The target is a chitin-binding type-2 domain-containing protein from Meganyctiphanes norvegica.

Target sequence: MSRLQTLILVVSFILSDVSGTKDTCDPVCENADTFTADPYDCNSYFYCITPGTPSGPYLCPDGEIFDSTVKPNHDDYKKPCKKDTSPPCKAICETPTCQIVCKNTLDVIVDPMDCHVFYVCVPNENGSLKPHRDECPSDRPNFNGADCTSHEEDCCDVCNPSCVGKDYGETIPDPADCHKYFTCLGDGDNNVPGDCPAGHYDIETNDCAQGLDCINLCDNSTTTAVPITTLAPNNTLWKLESVN

Starting binder: MDKEVEDFIKELREEFKDYPEVSDEMLENLREELIEFKSKGKKLSFVRPKIMAILKILIKRGKEEAEKYLEDLLK

The two are predicted to dock like this:
């Protein structure tokens, strides 16, 4: 188990005990028609439709953080946000930037830390999506973003880019950030991070270029799993999800 | 005879041999549906993990629900 996985487990356990939150860094809805914090991001929040049903995340304006003292107001739908603090707010929960987030029913998501593990998004009885962990079988142990395969080169580790089969000095994309890349120090796990001076890393040329969209680096299928943890865009007001 | 489908059905029989909710009849129906699915030019690789999740997780909520998800997936 990597040092990063160990740190995540320890931090999550400690923060859950201190905050009174028991089991996960998931948003907790105790009451209907309330706001609750996003445990991973001070700049975002959730709207609780009913107990156990968080809607979101929703973003505060740049430079603002969630204000837990604000209650929903169905006359103006004002966002529950305040100016950030000094020093800046730090989230209760910390991950290595990769989270497993379900968007559509039966989406398949790679495990960001173990390419032998994947998740399938399964609806709960109330219709909310939960990622259910599964493992590739021993005769097809490598998850390529869509299916388990027998080819080790198909192993997709979104958060731990691999230099297996790469020469010294060869570059590979950063699967979590299209503005970044890694330079391999030979065949294996050794690499050095780099930033594109401008634009995005282009897989076809193995160089940075402007005018390119970010693309999914682990997807060999037409069903695209989002391999990195992202917050939902704040283009939707929470009033669309209110119980009233 | 489709070897990819036969190999997957064999895998399912072994995985669920102790699970009475996943019947031989269900697996035979699934075999026929997968053959038809591939005849439309669709790839088994895009649905194998999803079928496994339906049979591992959703069937515990009822056979009819799992069969609905399988039908929708394999259309």
């Amino acid at each position: 188990m990597s040092r990063l996985q160990t740190l995540i487990l320890v931090v999550s356990f400690i923060l859950s005990d201190v905050s009174g939150t028991k089991d996960t860094c998931d948003p907790v809805c105790e009451n209907a028609d309330t706001f609750t914090a996003d445990p991973y991001d001070c700049n975002s929040y959730f709207y609780c439709i009913t107990p156990g049903t968080p809607s979101g995340p929703y973003l505060c304006p740049d430079g603002e953080i969630f204000d837990s003292t604000v209650k929903p107001n169905h006359d103006d739908y004002k966002k529950p946000c305040k100016k950030d603090t000094s020093p800046p707010c730090k989230a209760i929960c910390e991950t290595p930037t990769c989270q497993i987030v379900c968007k559509n029913t039966l989406d398949v998501i790679v495990d960001p830390m173990d390419c032998h593990v994947f998740y399938v998004c399964v609806p709960n009885e109330n219709g909310s999506l939960k990622p259910h962990r599964d493992e590739c079988p021993s005769d097809r142990p490598n998850f390529n973003g869509a299916d388990c395969t027998s080819h080790e080169e198909d192993c997709c580790d979104v958060c731990n880019p691999s230099c297996v089969g790469k020469d010294y000095g060869e570059t590979i994309p950063d699967p979590a950030d299209c503005h970044k890349y890694f330079t391999c120090l030979g065949d294996g796990d050794n690499n050095v991070p780099g930033d594109c001076p401008a634009g995005h890393y282009d897989i076809e040329t193995n160089d940075c270029a402007q005018g390119l969209d970010c693309i999914n680096l682990c997807d060999n299928s037409t069903t695209t799993a989002v391999p990195i943890t992202t917050l939902a865009p704040n283009n939707t007001l929470w009033k669309l999800e209110s119980v009233n | 005879m489709d070897k990819e489908v036969e190999d997957f059905i064999k895998e399912l029989r072994e995985e669920f041999k102790d699970y009475p909710e996943v019947s031989d009849e269900m697996l035979e129906n699934l075999r026929e549906e997968l053959i038809e699915f591939k005849s439309k030019g669709k790839k088994l690789s895009f649905v194998r993990p999803k079928i496994m999740a339906i049979l591992k997780i959703l069937i515990k909520r009822g056979k009819e629900e799992a069969e609905k998800y399988l039908e929708d997936l394999l259309k």

Nothing here is measured at the bench: structures and binding effects alike are computational predictions.

The first step is R48E/A53M/Y69F, and predicted binding goes sharply downward. In the starting binder, Arg48 forms a salt bridge with target Asp147, though it lies near target Arg140, while Ala53 sits against target Val120 and Tyr69 against target Pro123. The variant cannot be placed reliably. A carboxylate facing that aspartate, or a methionine crowded into an alanine's space, could be responsible, but the mutations are not separated. The start remains the running best.

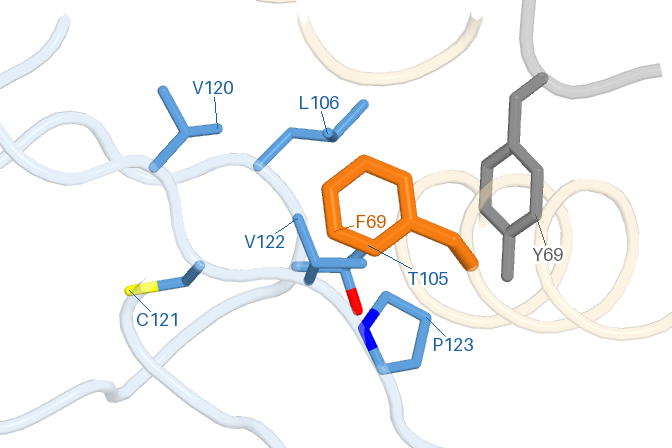
Y69F laid onto the earlier pose near target Leu106 and Pro123, with the old side chain gray, the new one orange and target residues blue. Each close-up shows one of several predicted models, with close polar atoms joined by dashes; a bond that most other predictions lack is treated as absent in the text.

For F46M, the computed result is a gain over the running best. Phe46, on the binder's helix 3, lies against target Ala146, whereas the methionine meets target Glu94. A flexible side chain may settle against this surface more easily than a rigid ring. F46M is carried forward.

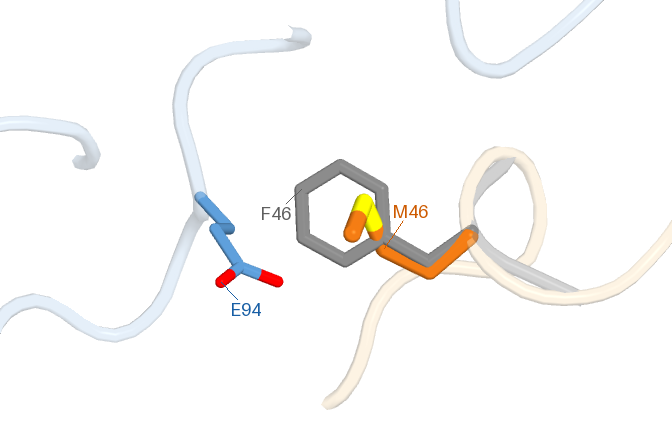
F46M beside target Glu94, with the old binder laid onto the new pose.

The calculations indicate that Y19F/P49V/K60R is roughly neutral toward complex formation. The binder takes a different pose, yet its Val49 meets target Phe118 and Asp147 just as the proline does. Neither ring at binder position 19 finds a steady partner, and Arg60 only grazes target Arg3. Little seems to be added, and the F46M design stays the running best.

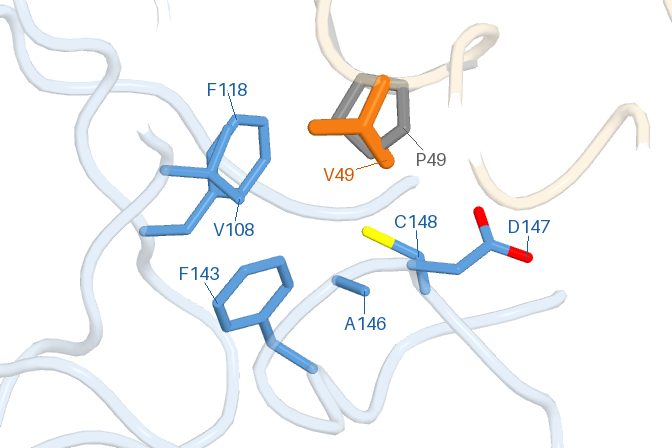
P49V near target Val108, Phe118 and Asp147, with the old binder laid onto the new pose.

With K43Y/L58F/R61K, modelled binding heads steeply down. In the running best, Lys43 rests on target Cys25, Leu58 rests on target Val122, and Arg61 hydrogen-bonds to the backbone of target Pro123. The variant has no dependable pose. The new rings may be too bulky, or lysine may miss the hydrogen bond that arginine reaches. None of these mutations is kept.

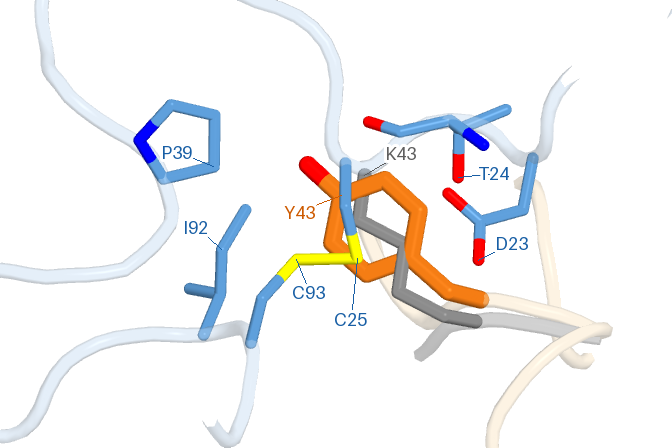
K43Y laid onto the earlier pose near target Cys25, Pro39 and Ile92.

Next comes K50E/I57T/Y69H, and the prediction is a large loss relative to the running best. Binder Lys50 lies across target Leu106 and Val108, Ile57 contacts target Val122 and His132, and Tyr69 brushes target Thr105, Leu106 and Pro123. No convincing complex emerges after mutation. Shorter or more polar side chains plausibly cover this largely hydrophobic patch less well, and the set is dropped.

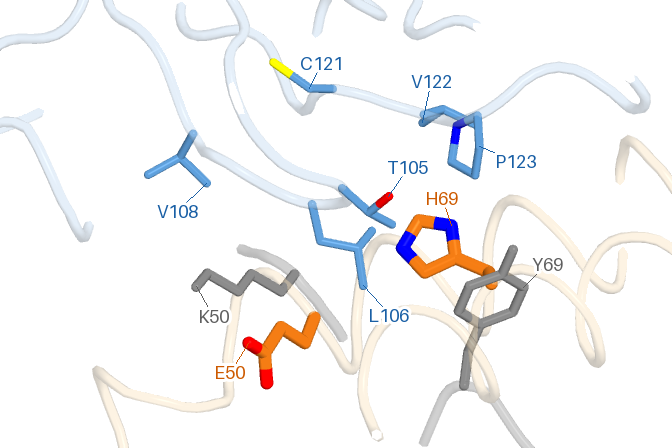
Y69H and K50E laid onto the earlier pose near target Leu106, Val108 and Pro123.

K60R on its own is calculated to disfavor complex formation. Neither lysine nor arginine at this helix 3 position holds a steady contact with the target. The pose changes, but the local contacts do not explain the loss. The running best still carries only F46M.

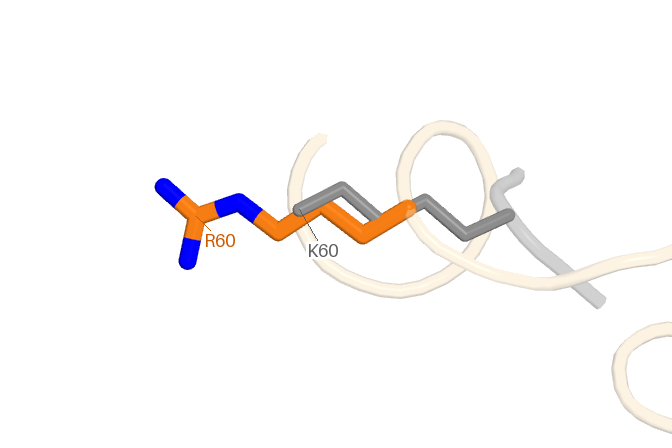
K60R with the old binder laid onto the new pose and no target residue close enough to draw.

For D18F/Y19F/K60R, the direction of predicted binding is upward. The pose changes, and three previously unengaged binder positions now meet the target. In the binder's loop, Phe18 nestles among target Phe35, Tyr47, Pro72, His74 and Tyr77, and Phe19 joins target Tyr45, Tyr58 and Tyr77. Binder Arg60 forms a salt bridge with target Asp62, lies along target Leu59 and Cys60, and hydrogen-bonds to target Asn43, Asn124 and the Cys60 backbone.

Such an aromatic surface should suit phenylalanine much better than aspartate. D18F is the only mutation not seen earlier, but it is not isolated here, and the three may cooperate, with the rings favoring a pose in which the arginine finds partners. All three are carried forward.

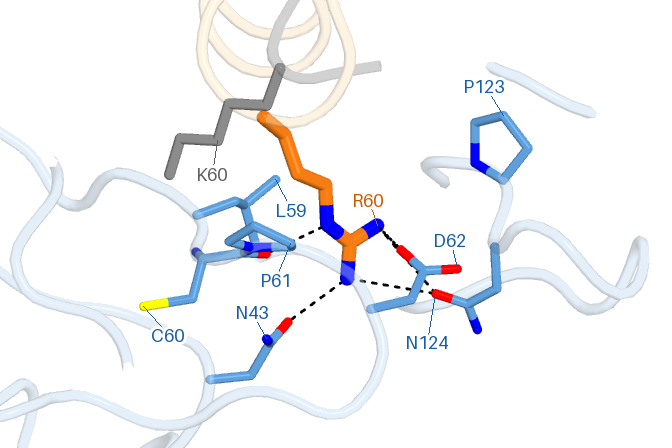
K60R among target Asn43, Cys60, Asp62 and Asn124, with the old binder laid onto the new pose.

When P49V is examined alone, the modelled result is a gain over this new running best. Binder Pro49 contacts target Phe118, Ala146 and Asp147; valine keeps the first and trades the others for target Val108. Binder Arg48 also loses its packing against target Asp147. Valine probably fits the hydrophobic strand surface better, and it restores a backbone NH to helix 3. Its earlier appearance in a neutral set suggests that context matters. P49V is kept.

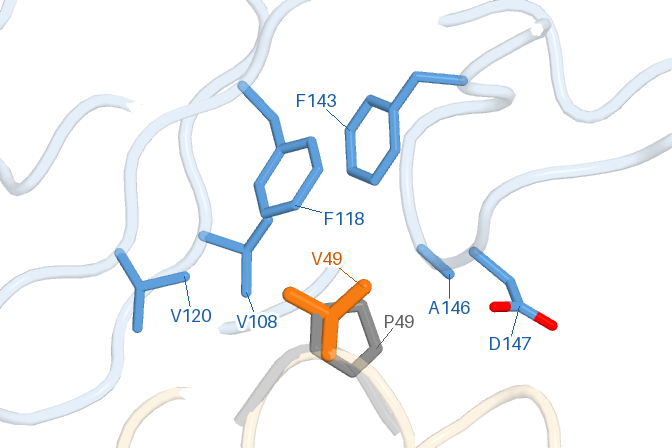
P49V beside target Val108, Phe118, Ala146 and Asp147.

The calculations indicate that the reversion R60K strongly disfavors complex formation. In the running best, Arg60 pairs with target Asp62 and hydrogen-bonds to target Asn43 and the backbones of target Cys60 and Pro123. With lysine, the binder finds no reliable placement. The charge is unchanged, so the guanidinium's ability to donate several hydrogen bonds probably matters. Since K60R alone is unfavorable in the earlier background, that advantage seems to require a pose with these partners in reach. Arginine stays.

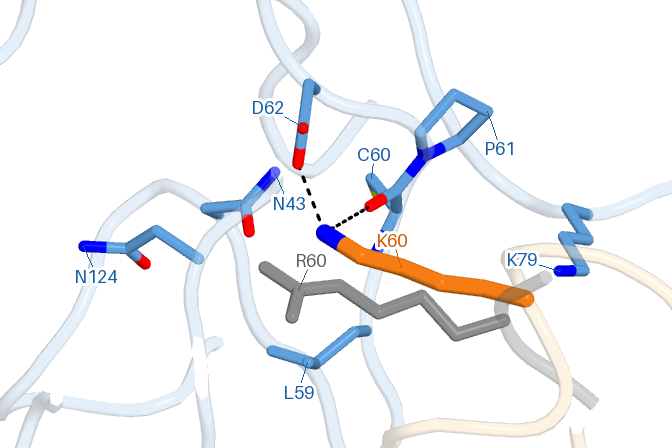
R60K near target Asn43, Leu59, Cys60 and Asp62.

E65K sends expected binding sharply downward. Glu65, on the binder's helix 4, only skims target Pro123, and the lysine has no lasting contact. The pose shifts: binder Ile57 gains target His132, but binder Lys56 loses its hydrogen bond and packing with target Pro57, and binder Ile59 leaves target Tyr58. The charge reversal may act indirectly, by altering how helix 3 is seated. It is not kept.

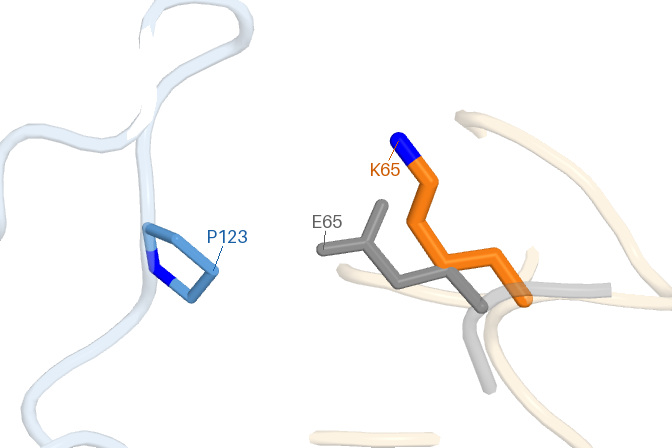
E65K beside target Pro123.

For I59M, the computed outcome is a heavy loss against the running best. Binder Ile59 leans on target Tyr58, and the methionine variant gives no trustworthy pose. The branched, compact isoleucine may present a shape to that ring which a longer, floppier chain cannot match. Isoleucine is retained.

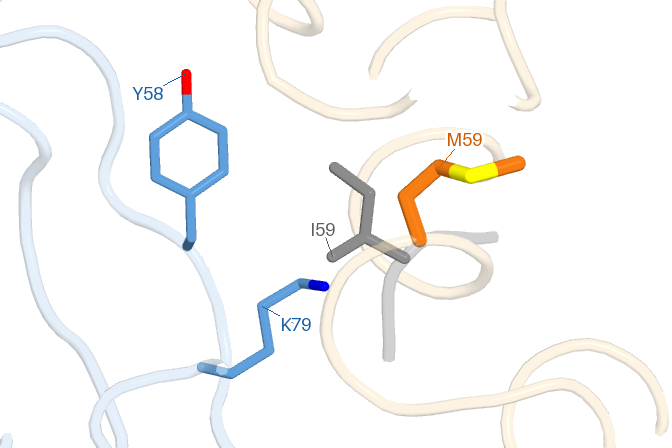
I59M laid onto the earlier pose near target Tyr58 and Lys79.

I57L, by calculation, strongly disfavors the complex. Binder Ile57 sits against target Val122, and with leucine no pose can be assigned with confidence. The two side chains are isomers, so the likely issue is where the chain branches, with hydrophobicity alone being insufficient. The running best is unchanged.

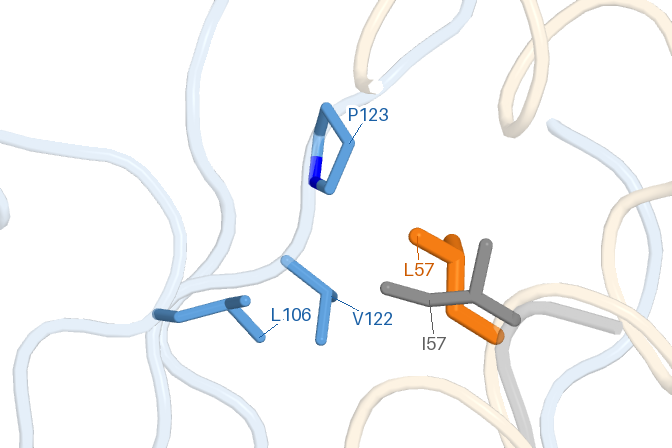
I57L laid onto the earlier pose near target Leu106, Val122 and Pro123.

With F18L/K50Q/R60Q, predicted binding falls a long way. In the different pose that results, binder Leu18 has no hold on the target's aromatic cluster, Gln60 makes none of the arginine's contacts, and Gln50 keeps target Val108 but loses target Leu106. Several apparent anchors go at once, so the blame cannot be apportioned. The set is discarded.

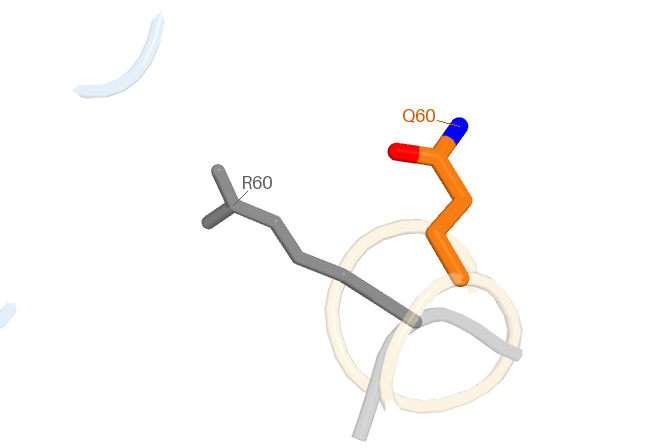
R60Q with the old binder laid onto the new pose and no target residue near enough to show.

The E14L/E15L/K17I variant gives a large modelled loss relative to the running best. Binder Glu14 and Lys17 only brush target Ile49, but Glu15 makes hydrogen bonds involving backbone atoms with target Ser55, Gly56 and Tyr58. The pose changes, and none of the new hydrophobic side chains finds a steady partner. Losing the network around binder Glu15 is a plausible cause, though it is not tested alone. These mutations are left behind.

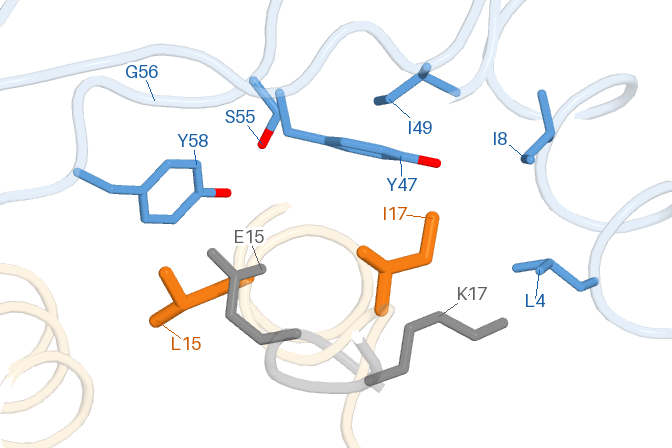
E15L and K17I near target Ile49, Ser55, Gly56 and Tyr58.

The calculations indicate that E21D weighs heavily against complex formation. Glu21, in the binder's loop, forms a salt bridge with target Lys79, which aspartate, one methylene shorter, does not maintain. Binder Phe19 also loses target Tyr45, binder Lys56 slips from target Pro57 to Gly56, and binder Ile57 picks up target Tyr58. Glutamate's reach may help hold the loop in register, and it stays.

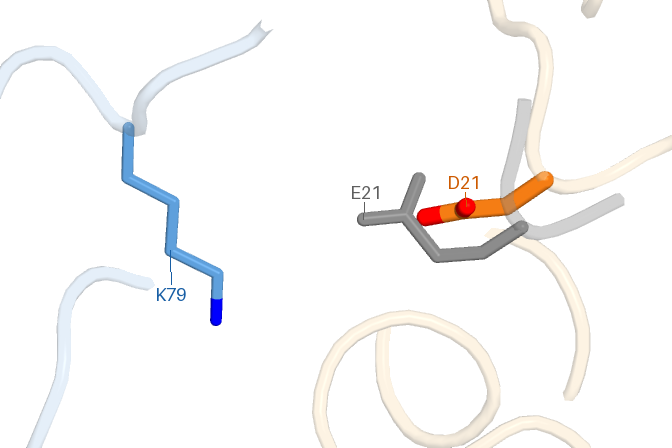
E21D beside target Lys79.

The best design overall carries D18F/Y19F/F46M/P49V/K60R. It has a confidently modelled interface and is predicted to bind far better than the start.

Final binder: MDKEVEDFIKELREEFKFFPEVSDEMLENLREELIEFKSKGKKLSMVRVKIMAILKILIRRGKEEAEKYLEDLLK

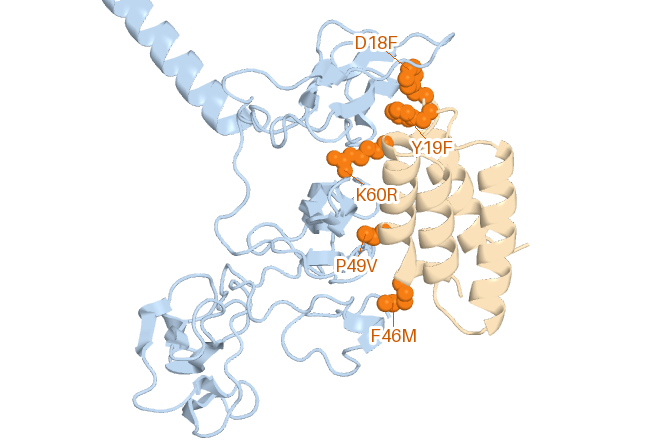
The whole final complex, with the target pale blue, the binder pale orange and side chains that differ from the start as orange spheres.

The predictions favor a binder that lays helix 3 across the target's hydrophobic strands, with Val49 on target Val108 and Phe118, Lys50 and Ile54 on target Leu106, and a small Ala53 on target Val120. They prefer isoleucine at binder positions 57 and 59, facing target Val122 and Tyr58, and methionine over phenylalanine at 46, which ends up beside target Ala146. In the binder's loop, they favor phenylalanines at 18 and 19 against the target's aromatic cluster, in company with an arginine at 60 that reaches target Asp62, Asn43 and nearby backbone.

Around this core, the favored design keeps its polar contacts: binder Glu21 with target Lys79, Glu15 with the target segment from Ser55 to Tyr58, and salt bridges from binder Glu11, Arg48 and Lys56 to target Arg140, Asp147 and Asp134, respectively. The predictions argue against reversing the charge of binder Glu65 and, less conclusively because other mutations came along, that of Arg48 or Lys50. They also warn against trusting conservative swaps, since R60K, I59M, I57L and E21D each preserve charge or hydrophobicity and each carries a large predicted cost.